Minibinder variants against a bacterial HEPN domain-containing protein

The starting design was a 65-residue helical minibinder with no reliably predicted position on its target, a bacterial HEPN domain-containing protein. All structures and binding effects described here were computed, and only experiments could confirm them.

Target sequence: MDDLSRQWAERAQYDLDTADAMFKAERHLYVLFCCQQAVEKALKAVIVKKTGELPPRIHNLLRLAETAGMQSSEEQIDLFTKLSAYYIQTCYPEEIMAAGAGTTPELAREALGRTERTVKWVLSILQ

Starting binder sequence: SDDEYTERVLARFLRALAEFSDSDDEEAALAEMRRILDEAAANGDPADREIVRTLRRRLRLLARR

Structure prediction before any mutation:
Amino acid sequence: MDDLSRQWAERAQYDLDTADAMFKAERHLYVLFCCQQAVEKALKAVIVKKTGELPPRIHNLLRLAETAGMQSSEEQIDLFTKLSAYYIQTCYPEEIMAAGAGTTPELAREALGRTERTVKWVLSILQ
Amino acid sequence: SDDEYTERVLARFLRALAEFSDSDDEEAALAEMRRILDEAAANGDPADREIVRTLRRRLRLLARR
Repeated sequence: MDDLSRQWAERAQYDLDTADAMFKAERHLYVLFCCQQAVEKALKAVIVKKTGELPPRIHNLLRLAETAGMQSSEEQIDLFTKLSAYYIQTCYPEEIMAAGAGTTPELAREALGRTERTVKWVLSILQ
Repeated sequence: SDDEYTERVLARFLRALAEFSDSDDEEAALAEMRRILDEAAANGDPADREIVRTLRRRLRLLARR
């Protein structure tokens, strides 16, 4: 169980590094996608640590945070809501072009920074 | 367009990566991700070669874990 929780935490960090690669490649919609994945996996690491069971196969960050027992701040709730919305948009090919047009480097940079801090906070619970 | 093709490839790869952690067969999932990137490299616009190369390097790191 500690190995599984650590595995999810390591994969959260992998997604953060992938988000950075997408930012450097100017693929800003995919920065947001990878940020959502990083938070999701960090929360799943906490769920596994606390329950000893496989995490639910869901992508809604607010539901995962509730399942993990996190007392999320207003800033974190705002981030979870926005990242969940961007994740949904990338599920539909017709939405990708419109979402990409609205995704600026400034938005991606802000999301990446907020996500790095949030993942660090979530994973600190494992320590 | 080439940009539209590249967007579809990146979306396919990132979707497969998202499903990898929930996969019952990690080796098959890694093989699928590798196949997607190999296809992209063969068809790649020069502007997209760097991101595909980067993702292939990162995929090798994932496979070692």

The first variant carried Ala11Gly in binder helix 1, where the unsettled starting model gave alanine no assignable partner. What the mutation produced was much tighter predicted binding, and this variant became the current lead. The binder now had a defined pose, with Gly11 just grazing target Tyr30. Removing the methyl group may have let the helix settle closer to the target.

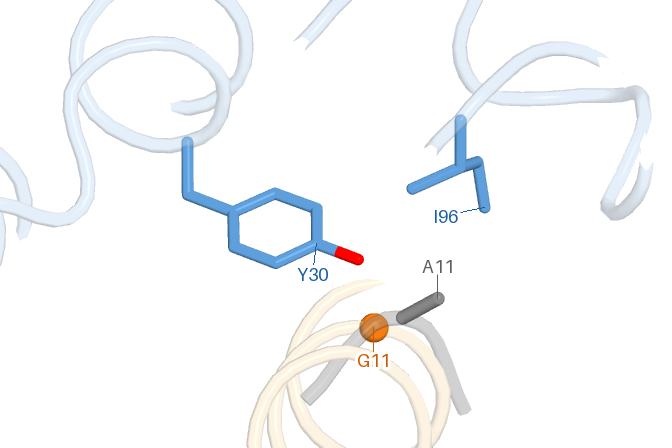
Ala11Gly near target Tyr30 and Ile96, with the old side chain in gray, the new one in orange and target residues in blue. Throughout, dashed lines are the polar contacts of just the one model drawn; a bond that most other predictions lack is treated as absent in the text.

Leu61Phe changed a helix 3 residue that had no consistent contact with the target. In terms of predicted binding, it was a step backward from the current lead and was dropped. Phenylalanine found no lasting partner either, although binder Ala18 now met target Phe33. The contacts did not explain the loss.

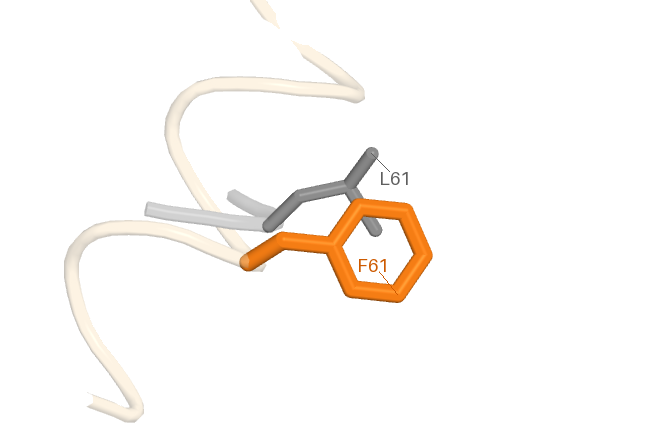
Leu61Phe, with no target residue close enough to be drawn.

Leu10Tyr and Ser21Asp came together in helix 1. Leu10 had rested against target Met22, Arg27 and Tyr30, and Ser21 against target Trp8. The models suggested that this variant may well bind less tightly, so the current lead stayed. Tyr10 kept only Met22, Asp21 remained on Trp8, and the pose shifted, costing binder Leu17 its contact with target Tyr14. Either mutation could have contributed.

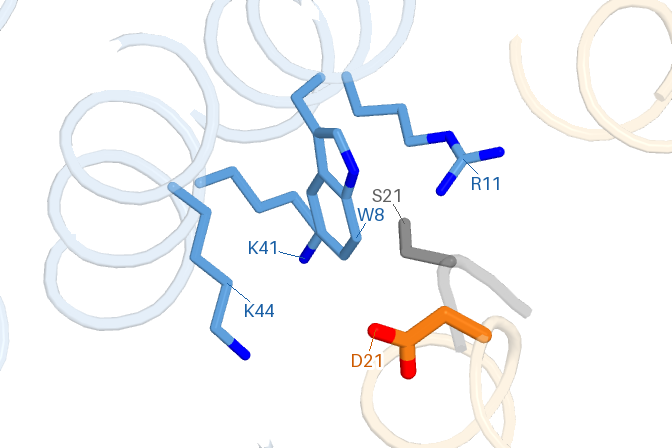
Ser21Asp with target Trp8, Arg11, Lys41 and Lys44.

Arg15His was paired with Phe20Leu, also in helix 1. Arg15 had brushed target Phe33, Thr90 and Ile96, while Phe20 lay against target Arg11. Introduced into the binder, the pair compromised predicted affinity and was discarded. His15 leaned on Phe33 and Thr90 and hydrogen-bonded to the Thr90 backbone, and Leu20 still reached Arg11. These contacts gave no clear reason for the decline.

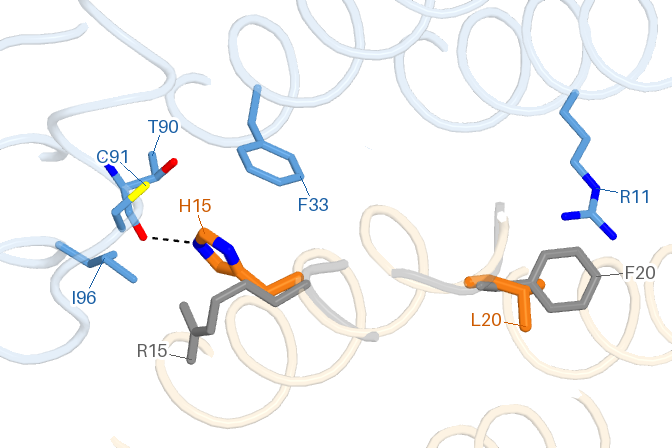
Arg15His and Phe20Leu with target Arg11, Phe33, Thr90, Cys91 and Ile96.

Leu62Arg replaced a helix 3 leucine that sat against target Tyr14. It produced much weaker predicted binding and was not kept. The binder no longer had a dependable pose, perhaps because a flexible, charged side chain was a poor substitute for leucine's nonpolar surface beside the aromatic ring.

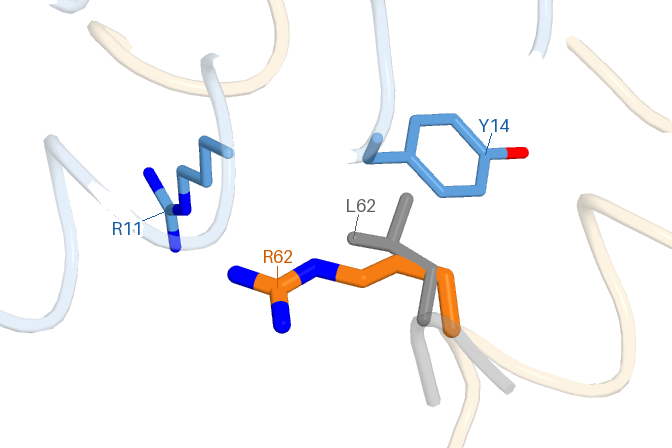
Leu62Arg with target Arg11 and Tyr14.

Arg58Ala shortened a helix 3 residue that lay along target Tyr14 and Asp17, with a backbone hydrogen bond to the former and a salt bridge to the latter. For predicted binding, this was a long step backward, and the current lead stood. No reliable pose remained. Alanine has neither the reach nor the polar end of arginine, which probably helped anchor this helix.

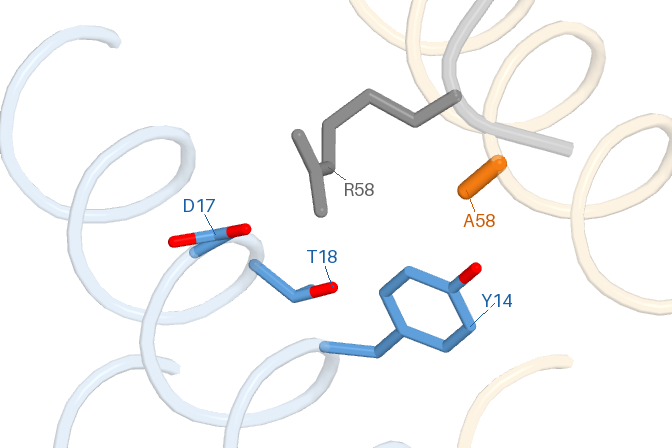
Arg58Ala with target Tyr14, Asp17 and Thr18.

Ser21Asp was then made without a second mutation, at the serine touching target Trp8. Taken alone, it was predicted to bind far less tightly than the current lead and was set aside. Asp21 kept Trp8 and formed a salt bridge with target Arg11, but binder Leu10, Leu17 and Leu55 lost target Tyr30, Tyr14 and Met22, respectively. In this background, the charge pair apparently could not make up for the lost packing.

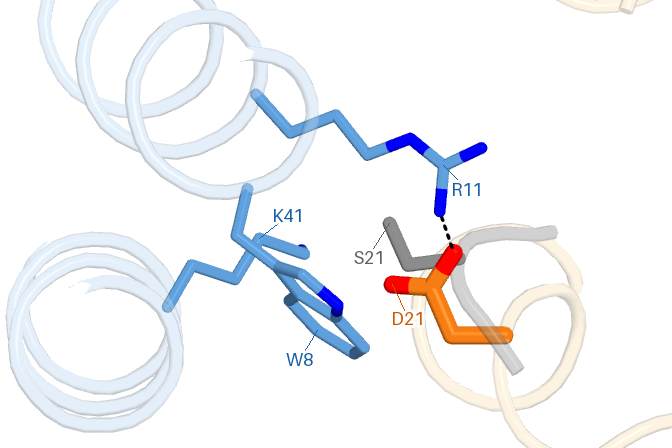
Ser21Asp with target Trp8, Arg11 and Lys41.

Leu55Lys altered a helix 3 residue in contact with target Met22. Once introduced, it severely compromised predicted affinity and was rejected. The binder could not be placed with confidence. Methionine generally favors nonpolar neighbors, and burying a lysine charge beside it was probably costly.

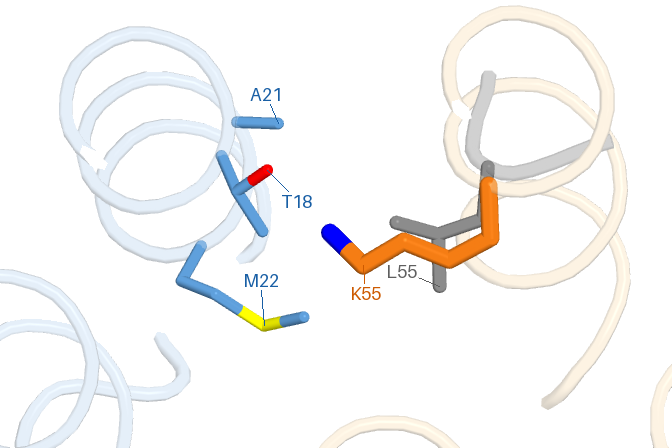
Leu55Lys, laid onto the earlier design's pose, with target Thr18, Ala21 and Met22.

Leu14Phe in helix 1 was combined with Arg65Gln at the binder's C-terminus. Leu14 had nestled among target Met22, Tyr30, Phe33 and Cys34, whereas Arg65 had no regular partner. The pair produced tighter predicted binding, and both mutations entered the current lead. Phe14 kept those neighbors and added target Thr18, while Gln65 only skimmed target Glu10, Arg11 and Tyr14. Binder Arg58 gained hydrogen bonds to target Thr18 and the Tyr14 backbone. The larger ring may have filled the mostly nonpolar patch better, but neither mutation was tested separately.

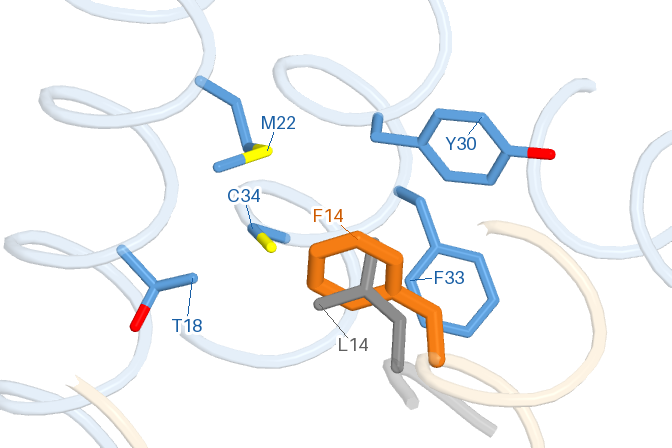
Leu14Phe with target Thr18, Met22, Tyr30, Phe33 and Cys34.

Asp22Ala removed a helix 1 carboxylate that formed a salt bridge with target Lys44 and lay against target Arg57. In terms of modelled binding, it fell far behind the current lead and was dropped. Ala22 hardly reached Arg57, and binder Asp24 lost its salt bridge to that residue too. This basic part of the target seemed to need an acidic partner.

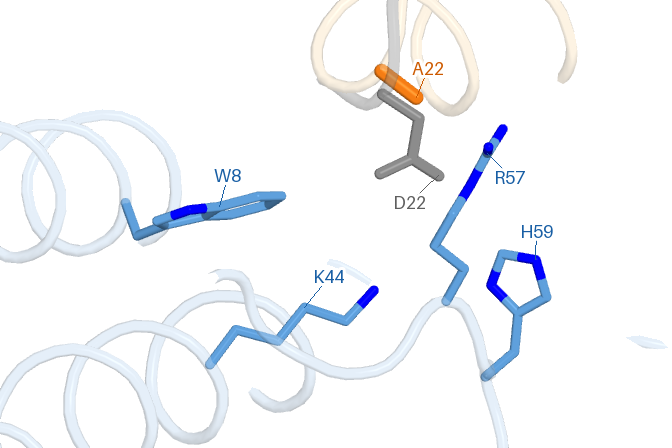
Asp22Ala with target Trp8, Lys44, Arg57 and His59.

Ser21Asp returned in the background containing Phe14 and Gln65, where serine still touched target Trp8. The prediction was that this variant may well bind about as tightly as the current lead, which was retained. Asp21 stayed on Trp8 and formed salt bridges with target Arg11 and Lys41, but the bridge from binder Asp24 to target Arg57 and the hydrogen bond from binder Glu7 to target Tyr30 disappeared. Gains and losses may have cancelled, and the mutation's cost appeared to depend on the surrounding sequence.

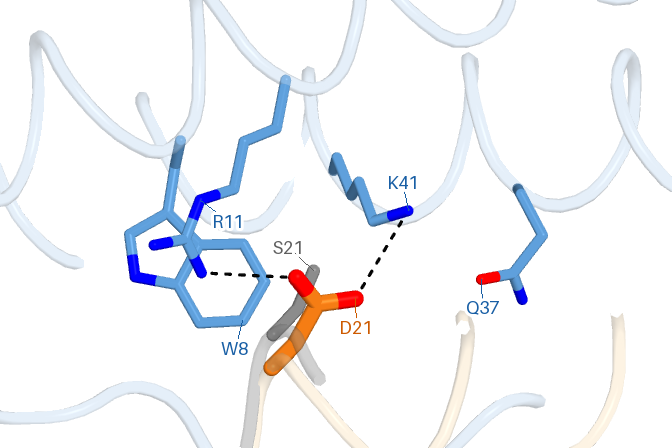
Ser21Asp with target Trp8, Arg11, Gln37 and Lys41.

Leu62Ser put a small polar residue in place of the leucine against target Tyr14. It sharply reduced predicted affinity and was not carried forward. Ser62 left Tyr14 and made only glancing contact with target Arg11, from which binder Phe20 and Glu26 came away. Serine was probably too short and polar to cover the ring.

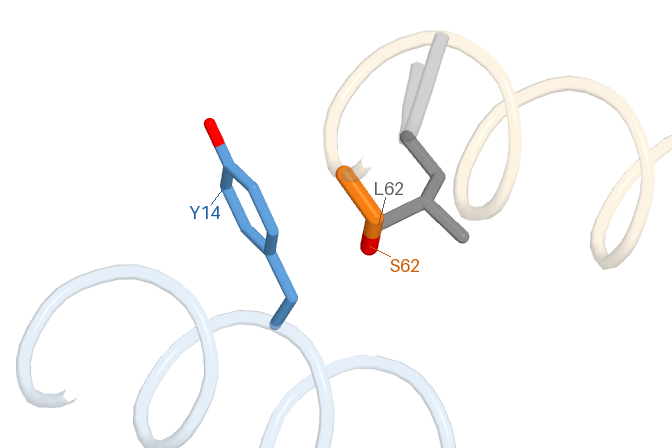
Leu62Ser with target Tyr14.

Leu62Val exchanged the same Tyr14-facing leucine for a shorter nonpolar residue. What it produced was far weaker computed binding, leaving the current lead unchanged. The model gave no trustworthy pose. Together with the arginine and serine results, this suggested that leucine's length and shape mattered as well as its hydrophobicity.

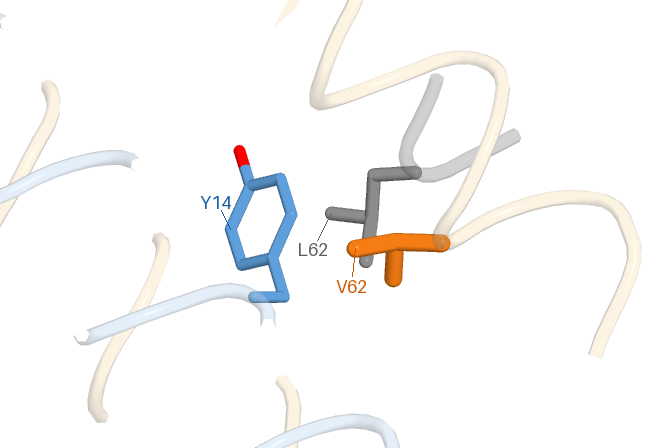
Leu62Val with target Tyr14.

Arg58Met replaced the arginine that now lay along target Tyr14 and Asp17 and hydrogen-bonded to target Tyr14 and Thr18. For predicted binding, it was a step backward and was discarded. Met58 touched only Thr18, and binder Leu55 lost target Met22. As with alanine, the missing guanidinium group was a likely cause, since methionine offered length but no comparable hydrogen bonding.

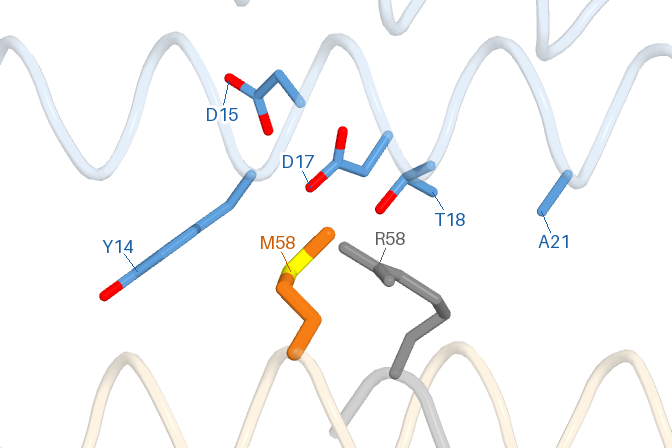
Arg58Met with target Tyr14, Asp15, Asp17, Thr18 and Ala21.

Ala18Gln lengthened a helix 1 residue that had rested on target Phe33. On the computed evidence, this variant may well bind more tightly, and it became the current lead. Gln18 reached target Gln37, Tyr87 and Ile88 and hydrogen-bonded to the Ile88 backbone. Binder Arg15 also met Ile88, and binder Ser21 gained a hydrogen bond to target Lys41, although binder Phe14 lost target Phe33. Glutamine's length and amide probably let it engage a loop that alanine could not reach.

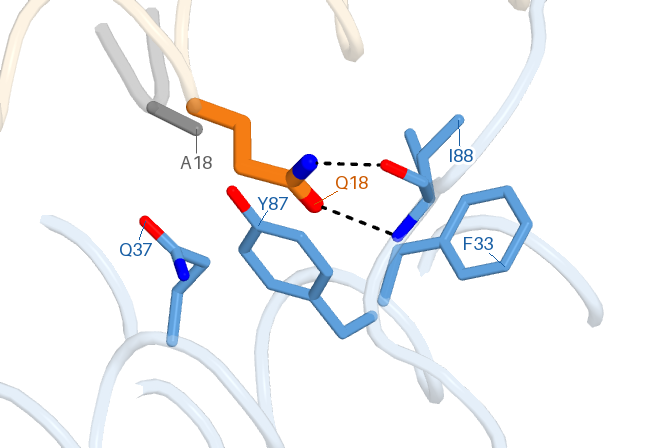
Ala18Gln with target Phe33, Gln37, Tyr87 and Ile88.

Leu10Tyr in helix 1 was combined with Ile51Val in helix 3. Leu10 had contacted target Arg27 and Tyr30, and Ile51 target Met22. Introduced together, they badly compromised predicted affinity, and neither was kept. Tyr10 added target Met22 and Val51 added target Ala21, but the pose moved, separating binder Phe14 from target Thr18, and binder Arg15 and Gln18 from target Ile88. The bulkier tyrosine may have displaced helix 1, since both variants carrying it shifted, but it was never tested alone.

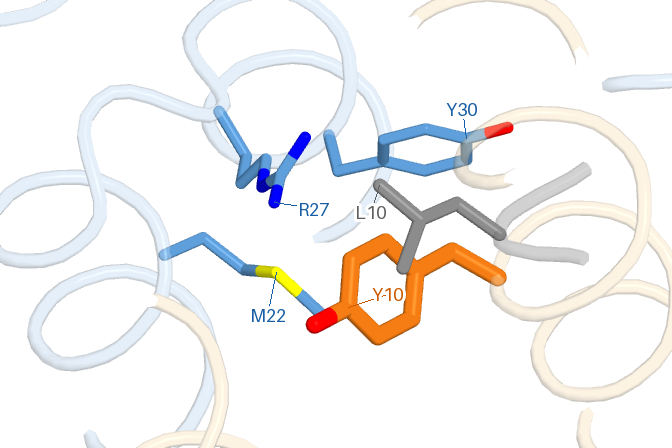
Leu10Tyr with target Met22, Arg27 and Tyr30.

The best design overall carried Ala11Gly, Leu14Phe, Ala18Gln and Arg65Gln. It had a confidently modelled interface and was predicted to bind far better than the starting design.

Final binder sequence: SDDEYTERVLGRFFRALQEFSDSDDEEAALAEMRRILDEAAANGDPADREIVRTLRRRLRLLARQ

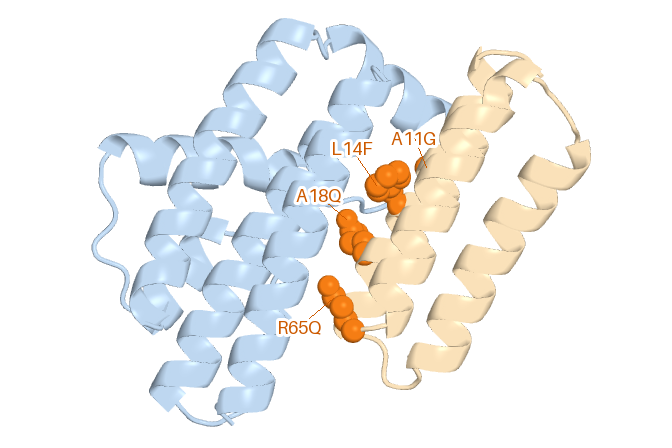
The final complex, with the target in pale blue, the binder in pale orange and side chains that differ from the start as orange spheres.

For this target, the predictions favored a nonpolar center with polar contacts around it. On binder helix 1, they favored glycine at position 11 near target Tyr30, a large hydrophobic residue at 14 among target Thr18, Met22, Tyr30 and Cys34, and glutamine at 18 to bond with the target Ile88 backbone. An acidic residue at 22, along with binder Asp24, suited the basic region around target Lys44 and Arg57. On helix 3, the models preferred leucine at 55 against target Met22, arginine at 58 across target Tyr14, Asp17 and Thr18, and leucine at 62 against target Tyr14.

The predictions argued against positive charge at binder positions 55 and 62, shorter side chains at 62, and removing the charged groups at 22 or 58. Aspartate at 21 was at best neutral despite its salt bridges, and tyrosine at 10 appeared only in double mutants with weaker predicted binding. New contacts did not by themselves improve predicted affinity, particularly when existing ones were lost elsewhere.